The target is the cobalamin biosynthesis protein CbiX from Betaproteobacteria, and the binder is a nanobody, with each chain numbered sequentially.

Target sequence: MKTALILFAHGARDPEWANPMRRVQAVVRQRVTDVPVELAFLEFMTPALPECAAQLVGAGAKKVVILPMFIARGGHLKNEAPEILATLRSTYPDVEFSMSGPIGENELVIQAMATAGLELAGL

Starting nanobody: EVQLLESGGGLVQPGGSLRLSCAASGRISSNYVMGWFRQAPGKGREFVATIESIGGTAYYGDSVKGRFTISRDNSKNTAYLQMNSLRAEDTAVYYCAAIVLVSGDGGYFRLIAYWGQGTQVTVSS

Co-folded model of the target and the binder:
Amino acid sequence: MKTALILFAHGARDPEWANPMRRVQAVVRQRVTDVPVELAFLEFMTPALPECAAQLVGAGAKKVVILPMFIARGGHLKNEAPEILATLRSTYPDVEFSMSGPIGENELVIQAMATAGLELAGL
Amino acid sequence: EVQLLESGGGLVQPGGSLRLSCAASGRISSNYVMGWFRQAPGKGREFVATIESIGGTAYYGDSVKGRFTISRDNSKNTAYLQMNSLRAEDTAVYYCAAIVLVSGDGGYFRLIAYWGQGTQVTVSS
Repeated sequence: MKTALILFAHGARDPEWANPMRRVQAVVRQRVTDVPVELAFLEFMTPALPECAAQLVGAGAKKVVILPMFIARGGHLKNEAPEILATLRSTYPDVEFSMSGPIGENELVIQAMATAGLELAGL
Repeated sequence: EVQLLESGGGLVQPGGSLRLSCAASGRISSNYVMGWFRQAPGKGREFVATIESIGGTAYYGDSVKGRFTISRDNSKNTAYLQMNSLRAEDTAVYYCAAIVLVSGDGGYFRLIAYWGQGTQVTVSS
């Protein structure tokens, strides 16, 4: 089964906005083999989520995992994820789609933000 | 709301060609994909081809790669599927789709697929 990962971020008109996300993409790519890792955006930047999904399915992906690169929108995203997944699954019925909770709700990320925040505040 | 109208289907001999058109009406925001899907009798829907709204990058299913070409005319909001070297297994109802990501206030977003009514392609000697 060919698996692909979409890092799904908000986007901005400033092209440098995505640089931290591109750094995450590069690190993930270094740590996996034979797994495409692509960055997709909600607004302002390309590719958008539908374009990214089309690219990966066209390249032969049979399983697509979507990781929302958001901090504070976990509850809202959870409420919207079933509808987004239903659309993707009905569009590409031979492909398995899943969406995780937003990365900001992950305990490793929470601990890293707290540690970095204390250092920045000189505490 | 987006409405999609397919045309260009018909009966053709094996090895022949057809060109499908899909005209979109209504307002489509940026960041969407247009494409073609097909469904043969007794089978599930199969991805055929998609094309991005910006840049025009095209993607193809394995069964049609090298034989079909998708293109678009942005001034007419229309996508085209050139189908060459047609085979009996290409017989299906072909559906145009537009797949749109819509954002709203408060960070809510939705992915919406709009579908045409389909056009029959029959490859038979």

All structures and outcomes here are computational predictions, judged by scoring the interface rather than measured by experiment.

## Step 1: L101R

Q: The binder's Leu101, in CDR3, rests against the target's Phe8, Leu42 and Pro50. What happens when it becomes arginine?

A: The variant scores far below the starting design, which remains the baseline. No reliable binding pose emerges, probably because a charged side chain is costly to bury among these nonpolar residues.

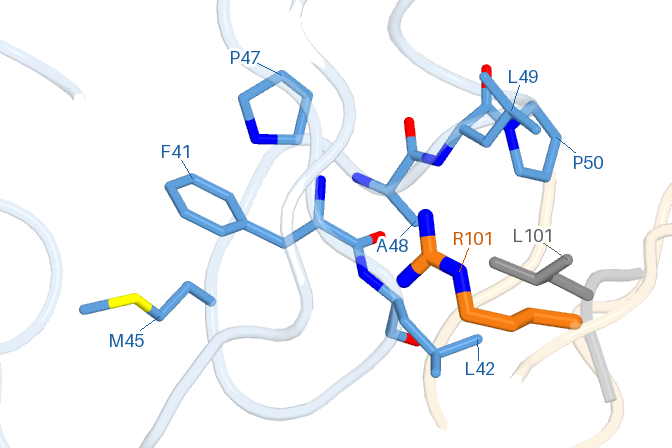
L101R overlaid on the earlier pose near target Leu42 and Pro50, with the old side chain gray, the new one orange and target residues blue. Only one of the repeated predictions is pictured each time, with dashes for its possible hydrogen bonds; some don't hold up in repeat predictions, and the text doesn't count them.

## Step 2: T50N

Q: In the binder's CDR2, Thr50 touches the target's Ala54. How does asparagine compare?

A: It is inferior by the score, so threonine stays. The binder cannot be placed with confidence, leaving no contacts to interpret. Asparagine is more polar and lacks threonine's methyl group, which may make it a poorer neighbor for alanine.

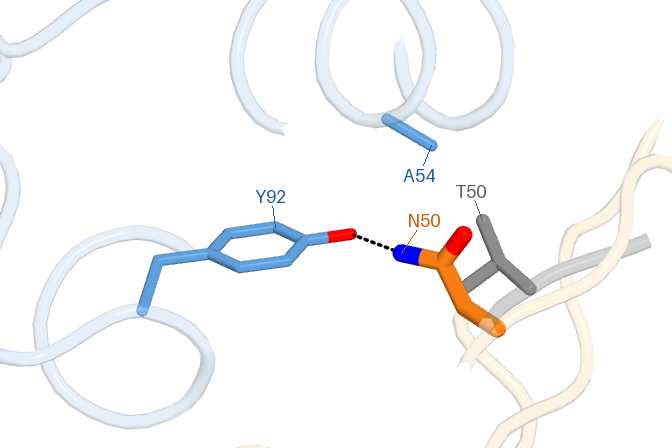
T50N beside target Ala54 and Tyr92.

## Step 3: F109H

Q: Phe109 in CDR3 contacts the target's Phe8, Leu42, Arg73, Leu77 and Ile84, and its backbone hydrogen-bonds to Glu80. What does histidine do here?

A: The calculation strongly favors it, and F109H joins the baseline. His109 keeps the backbone bond and the Leu42 contact, trading the rest for packing and hydrogen bonds with the target's Glu43 and Glu80. A compact polar ring likely suits these acidic neighbors. The gain comes even though binder Asn31 loses touch with target Ala48, and binder Ser103 with target Leu42.

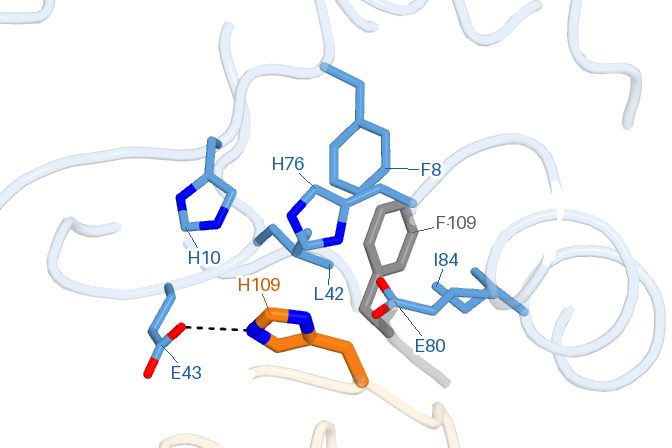
F109H among target Phe8, Leu42, Glu43, Glu80 and Ile84.

## Step 4: L111H

Q: Leu111 in CDR3 nestles among the target's Pro50, Ile84, Thr87 and Leu88, with a backbone hydrogen bond to Thr87. How does histidine fare at this position?

A: It scores far below the baseline and is dropped. The model gives no trustworthy pose. This patch is largely hydrophobic, and presumably offers a polar ring little in return for shedding water.

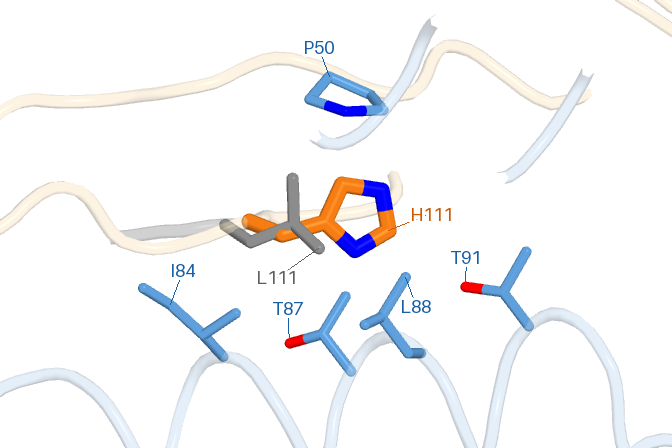
L111H overlaid on the earlier pose, with target Pro50, Ile84, Thr87 and Leu88.

## Step 5: E52L

Q: The binder's Glu52, in CDR2, lies against the target's similarly charged Glu51. What follows from switching to leucine?

A: The variant is superior by the score, so the baseline now carries F109H+E52L. Leu52 still touches target Glu51, although binder Asn31 ceases to. The likely benefit is that leucine preserves the packing while removing repulsion between negative charges.

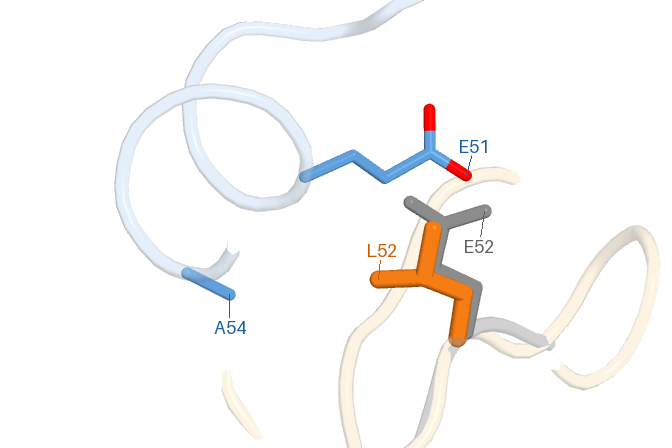
E52L next to target Glu51 and Ala54.

## Step 6: H109Y

Q: The binder's His109 now touches target Leu42 and Glu80 and hydrogen-bonds to Glu43 and Glu80. What if its ring is exchanged for tyrosine's?

A: The mutation is disfavored by the calculation, and histidine is kept. Tyr109 adds packing against target Glu43 and His76, and retains the hydrogen bond to Glu43 and the backbone bond to Glu80. Its side chain does not bond to Glu80, however, which may explain the drop.

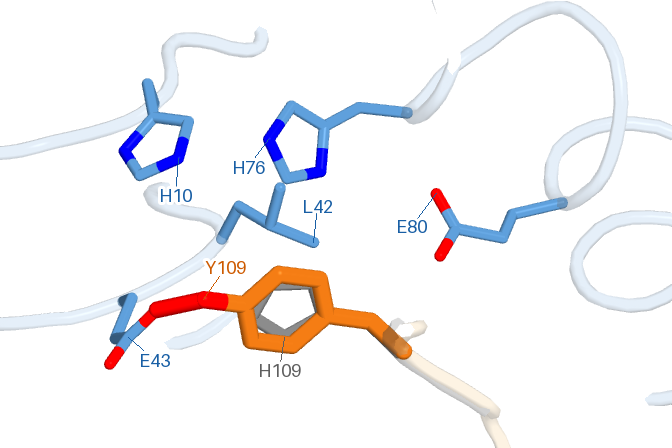
H109Y with target Leu42, Glu43, His76 and Glu80.

## Step 7: R110K

Q: Arg110 in CDR3 leans on the target's Glu83 and forms a salt bridge with it. Does lysine make a difference?

A: The two designs score about level, and the baseline keeps arginine. Lys110 only grazes Glu83, suggesting that the close salt bridge adds little, or that a positive charge nearby is enough.

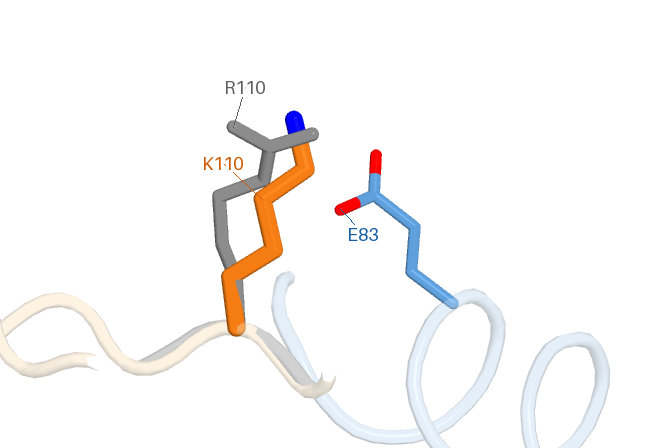
R110K and target Glu83.

## Step 8: L111V

Q: The binder's Leu111 still sits among target Pro50, Ile84, Thr87 and Leu88. What is the effect of valine, another nonpolar residue?

A: Valine is far inferior by the score, so leucine remains. The prediction fails to settle on a dependable pose. Together with the histidine result, this suggests that the patch needs leucine's reach and shape as well as its hydrophobicity.

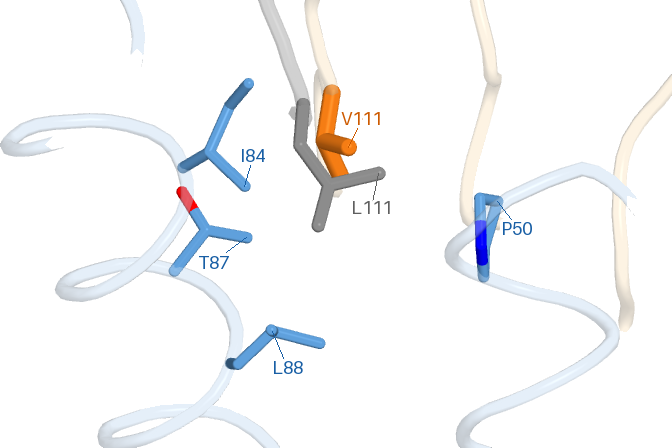
L111V superimposed on the earlier pose, with target Pro50, Ile84, Thr87 and Leu88.

## Step 9: N31Y

Q: In the current baseline, Asn31 of CDR1 touches the target's Ala48. What comes of putting tyrosine there?

A: The score is essentially unchanged, and the mutation is not carried forward. Tyr31 meets the same alanine and finds no new partner, so the larger side chain appears to add little to the interface.

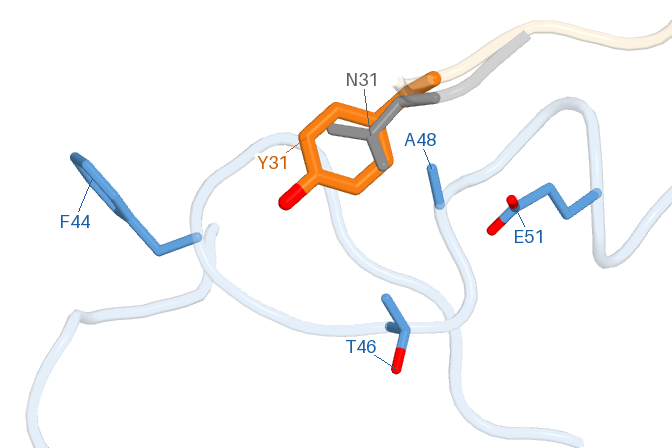
N31Y near target Phe44, Thr46, Ala48 and Glu51.

## Step 10: I99T

Q: Ile99 in CDR3 presses against the target's Pro50 and Thr91. How does the similarly branched threonine perform?

A: The calculation heavily disfavors it, and isoleucine stays. Thr99 scarcely reaches either partner. Elsewhere, binder Phe47, Tyr59 and Arg110 lose their respective Val57 contact, Ala54 contact and Glu83 salt bridge with the target, while binder Tyr108 gains a hydrogen bond to target Glu83. Isoleucine's nonpolar bulk may therefore help seat the whole binding face.

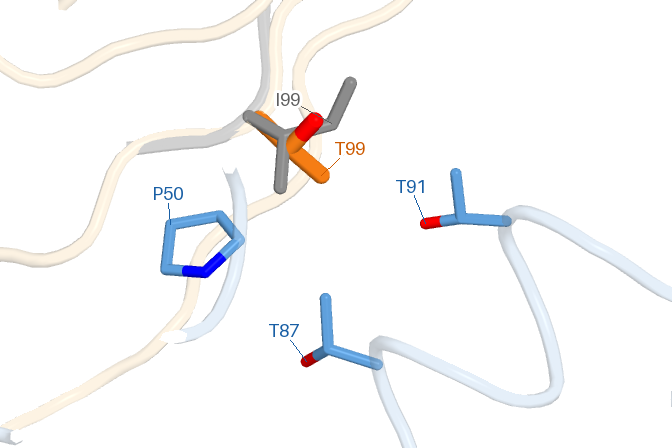
I99T facing target Pro50, Thr87 and Thr91.

## Step 11: Y59E

Q: Tyr59 in CDR2 lies across the target's Ala54, Gln55 and Gly58. What does glutamate change?

A: This variant scores below the baseline and is set aside. Glu59 keeps Gln55 and Gly58 but loses Ala54, and new contacts from binder Asn31, Thr50 and Leu52 do not compensate. An aromatic ring probably covers this stretch of helix better than a charged, flexible chain.

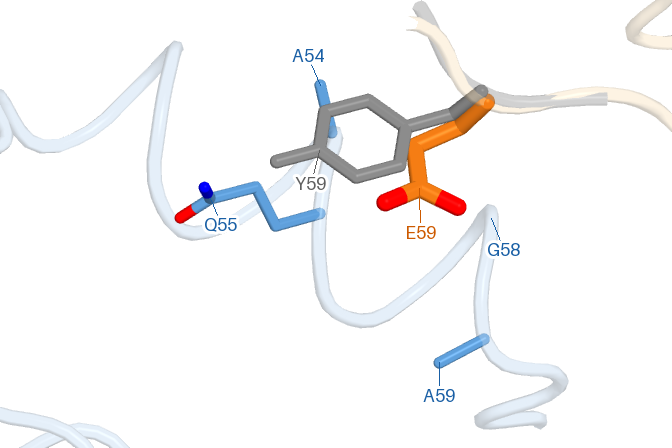
Y59E along target Ala54, Gln55 and Gly58.

## Step 12: T50Q

Q: The binder's Thr50 now only brushes target Ala54 and Tyr92. What happens with the longer glutamine?

A: By the score, it is much inferior, and threonine is retained. With no credible pose, the cause is uncertain, though there may be too little room for a longer polar side chain.

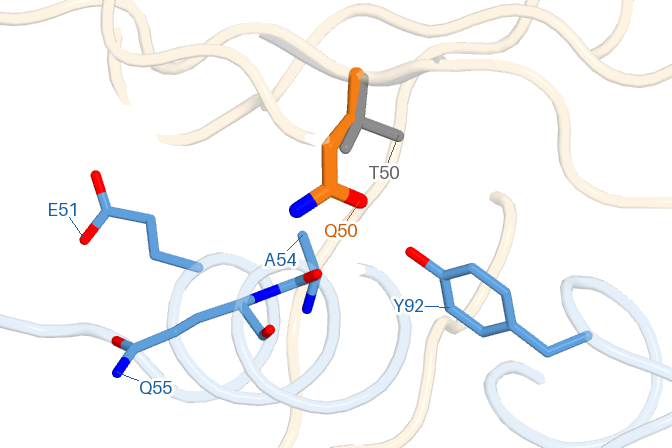
T50Q overlaid on the earlier pose near target Glu51, Ala54, Gln55 and Tyr92.

## Step 13: H109L

Q: The binder's His109 sits against target Leu42 and Glu80, hydrogen-bonding to Glu43 and Glu80. How does leucine compare?

A: Leucine scores below histidine, which keeps its place. Leu109 picks up target Phe8 and Ile84 and preserves the backbone bond to Glu80, but its side chain cannot form hydrogen bonds. As with phenylalanine, nonpolar contact here seems worth less than bonding to the glutamates.

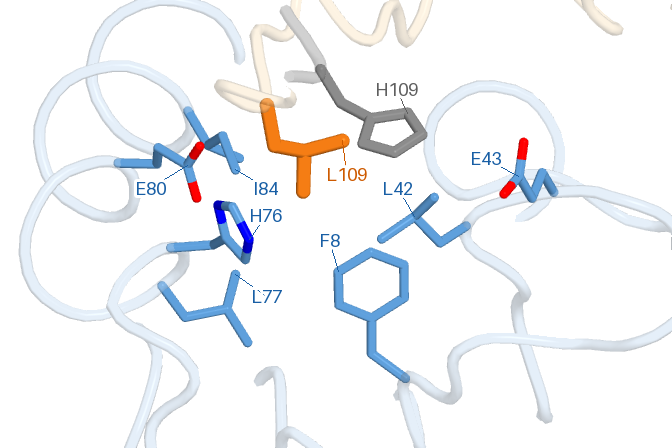
H109L among target Phe8, Leu42, Glu43, Glu80 and Ile84.

## Step 14: T50W

Q: What if the binder's Thr50, in light contact with target Ala54 and Tyr92, becomes tryptophan?

A: The mutation is strongly disfavored by the calculation and is not kept. Trp50 packs against both residues and hydrogen-bonds to Tyr92, and binder Ile54 and Ile99 gain contacts too. However, binder Phe47 loses target Val57, and binder Tyr59 loses Ala54. The contacts alone do not explain so large a drop, but the bulky ring may displace its neighbors.

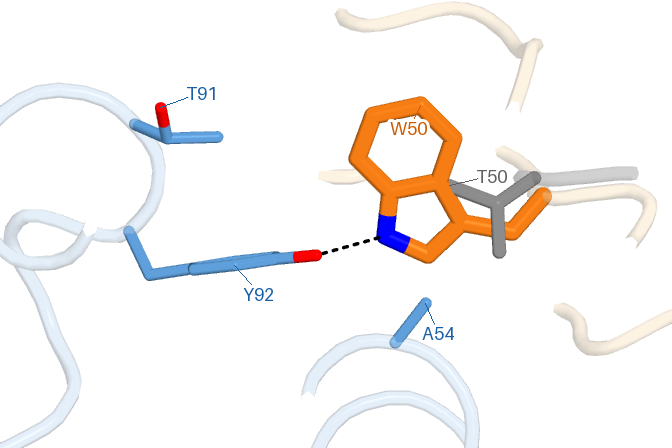
T50W beside target Ala54, Thr91 and Tyr92.

## Step 15: S103L

Q: Ser103 in CDR3 makes only glancing contact with the target's Glu43. What does leucine do in its place?

A: It scores on a par with the baseline, so serine stays. Leu103 hardly engages Glu43 either, which suggests a peripheral position. Binder Asn31 gains contact with target Glu51, and binder Tyr108 a hydrogen bond to target Asn79, without evident benefit.

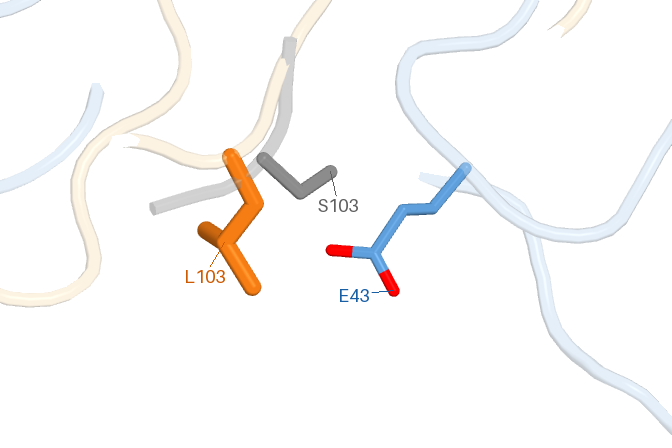
S103L and target Glu43.

## What the target wants

The best design overall is F109H+E52L, which scores far above the starting nanobody. Its interface is predicted with moderate confidence.

Final nanobody: EVQLLESGGGLVQPGGSLRLSCAASGRISSNYVMGWFRQAPGKGREFVATILSIGGTAYYGDSVKGRFTISRDNSKNTAYLQMNSLRAEDTAVYYCAAIVLVSGDGGYHRLIAYWGQGTQVTVSS

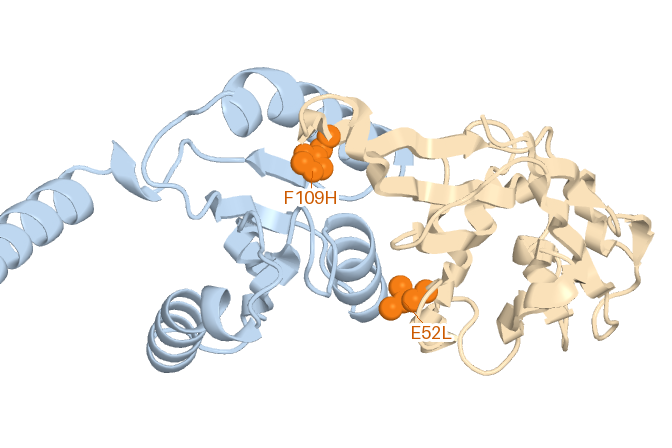
The final complex, with the target pale blue, the binder pale orange and the side chains changed by F109H+E52L as orange spheres.

The predictions favor a hydrophobic core in CDR3, with the binder's Ile99, Leu101 and Leu111 gathered around the target's Pro50. Beside that core, they favor histidine at binder position 109, the only residue tried there whose side chain hydrogen-bonds to both target Glu43 and Glu80. In CDR2, they prefer uncharged leucine at 52, aromatic tyrosine at 59 and small threonine at 50. The binder's framework residues Phe37, Arg45, Phe47 and Trp115 also touch the target, but their importance is untested.

The calculation disfavors polar or shorter replacements in the core, larger side chains at binder position 50, and glutamate at 52 or 59. It is largely indifferent to the mutations tried at 31, 103 and 110. For predicted binding to CbiX, matching each side chain's size and chemistry to its surroundings appears to matter more than adding contacts.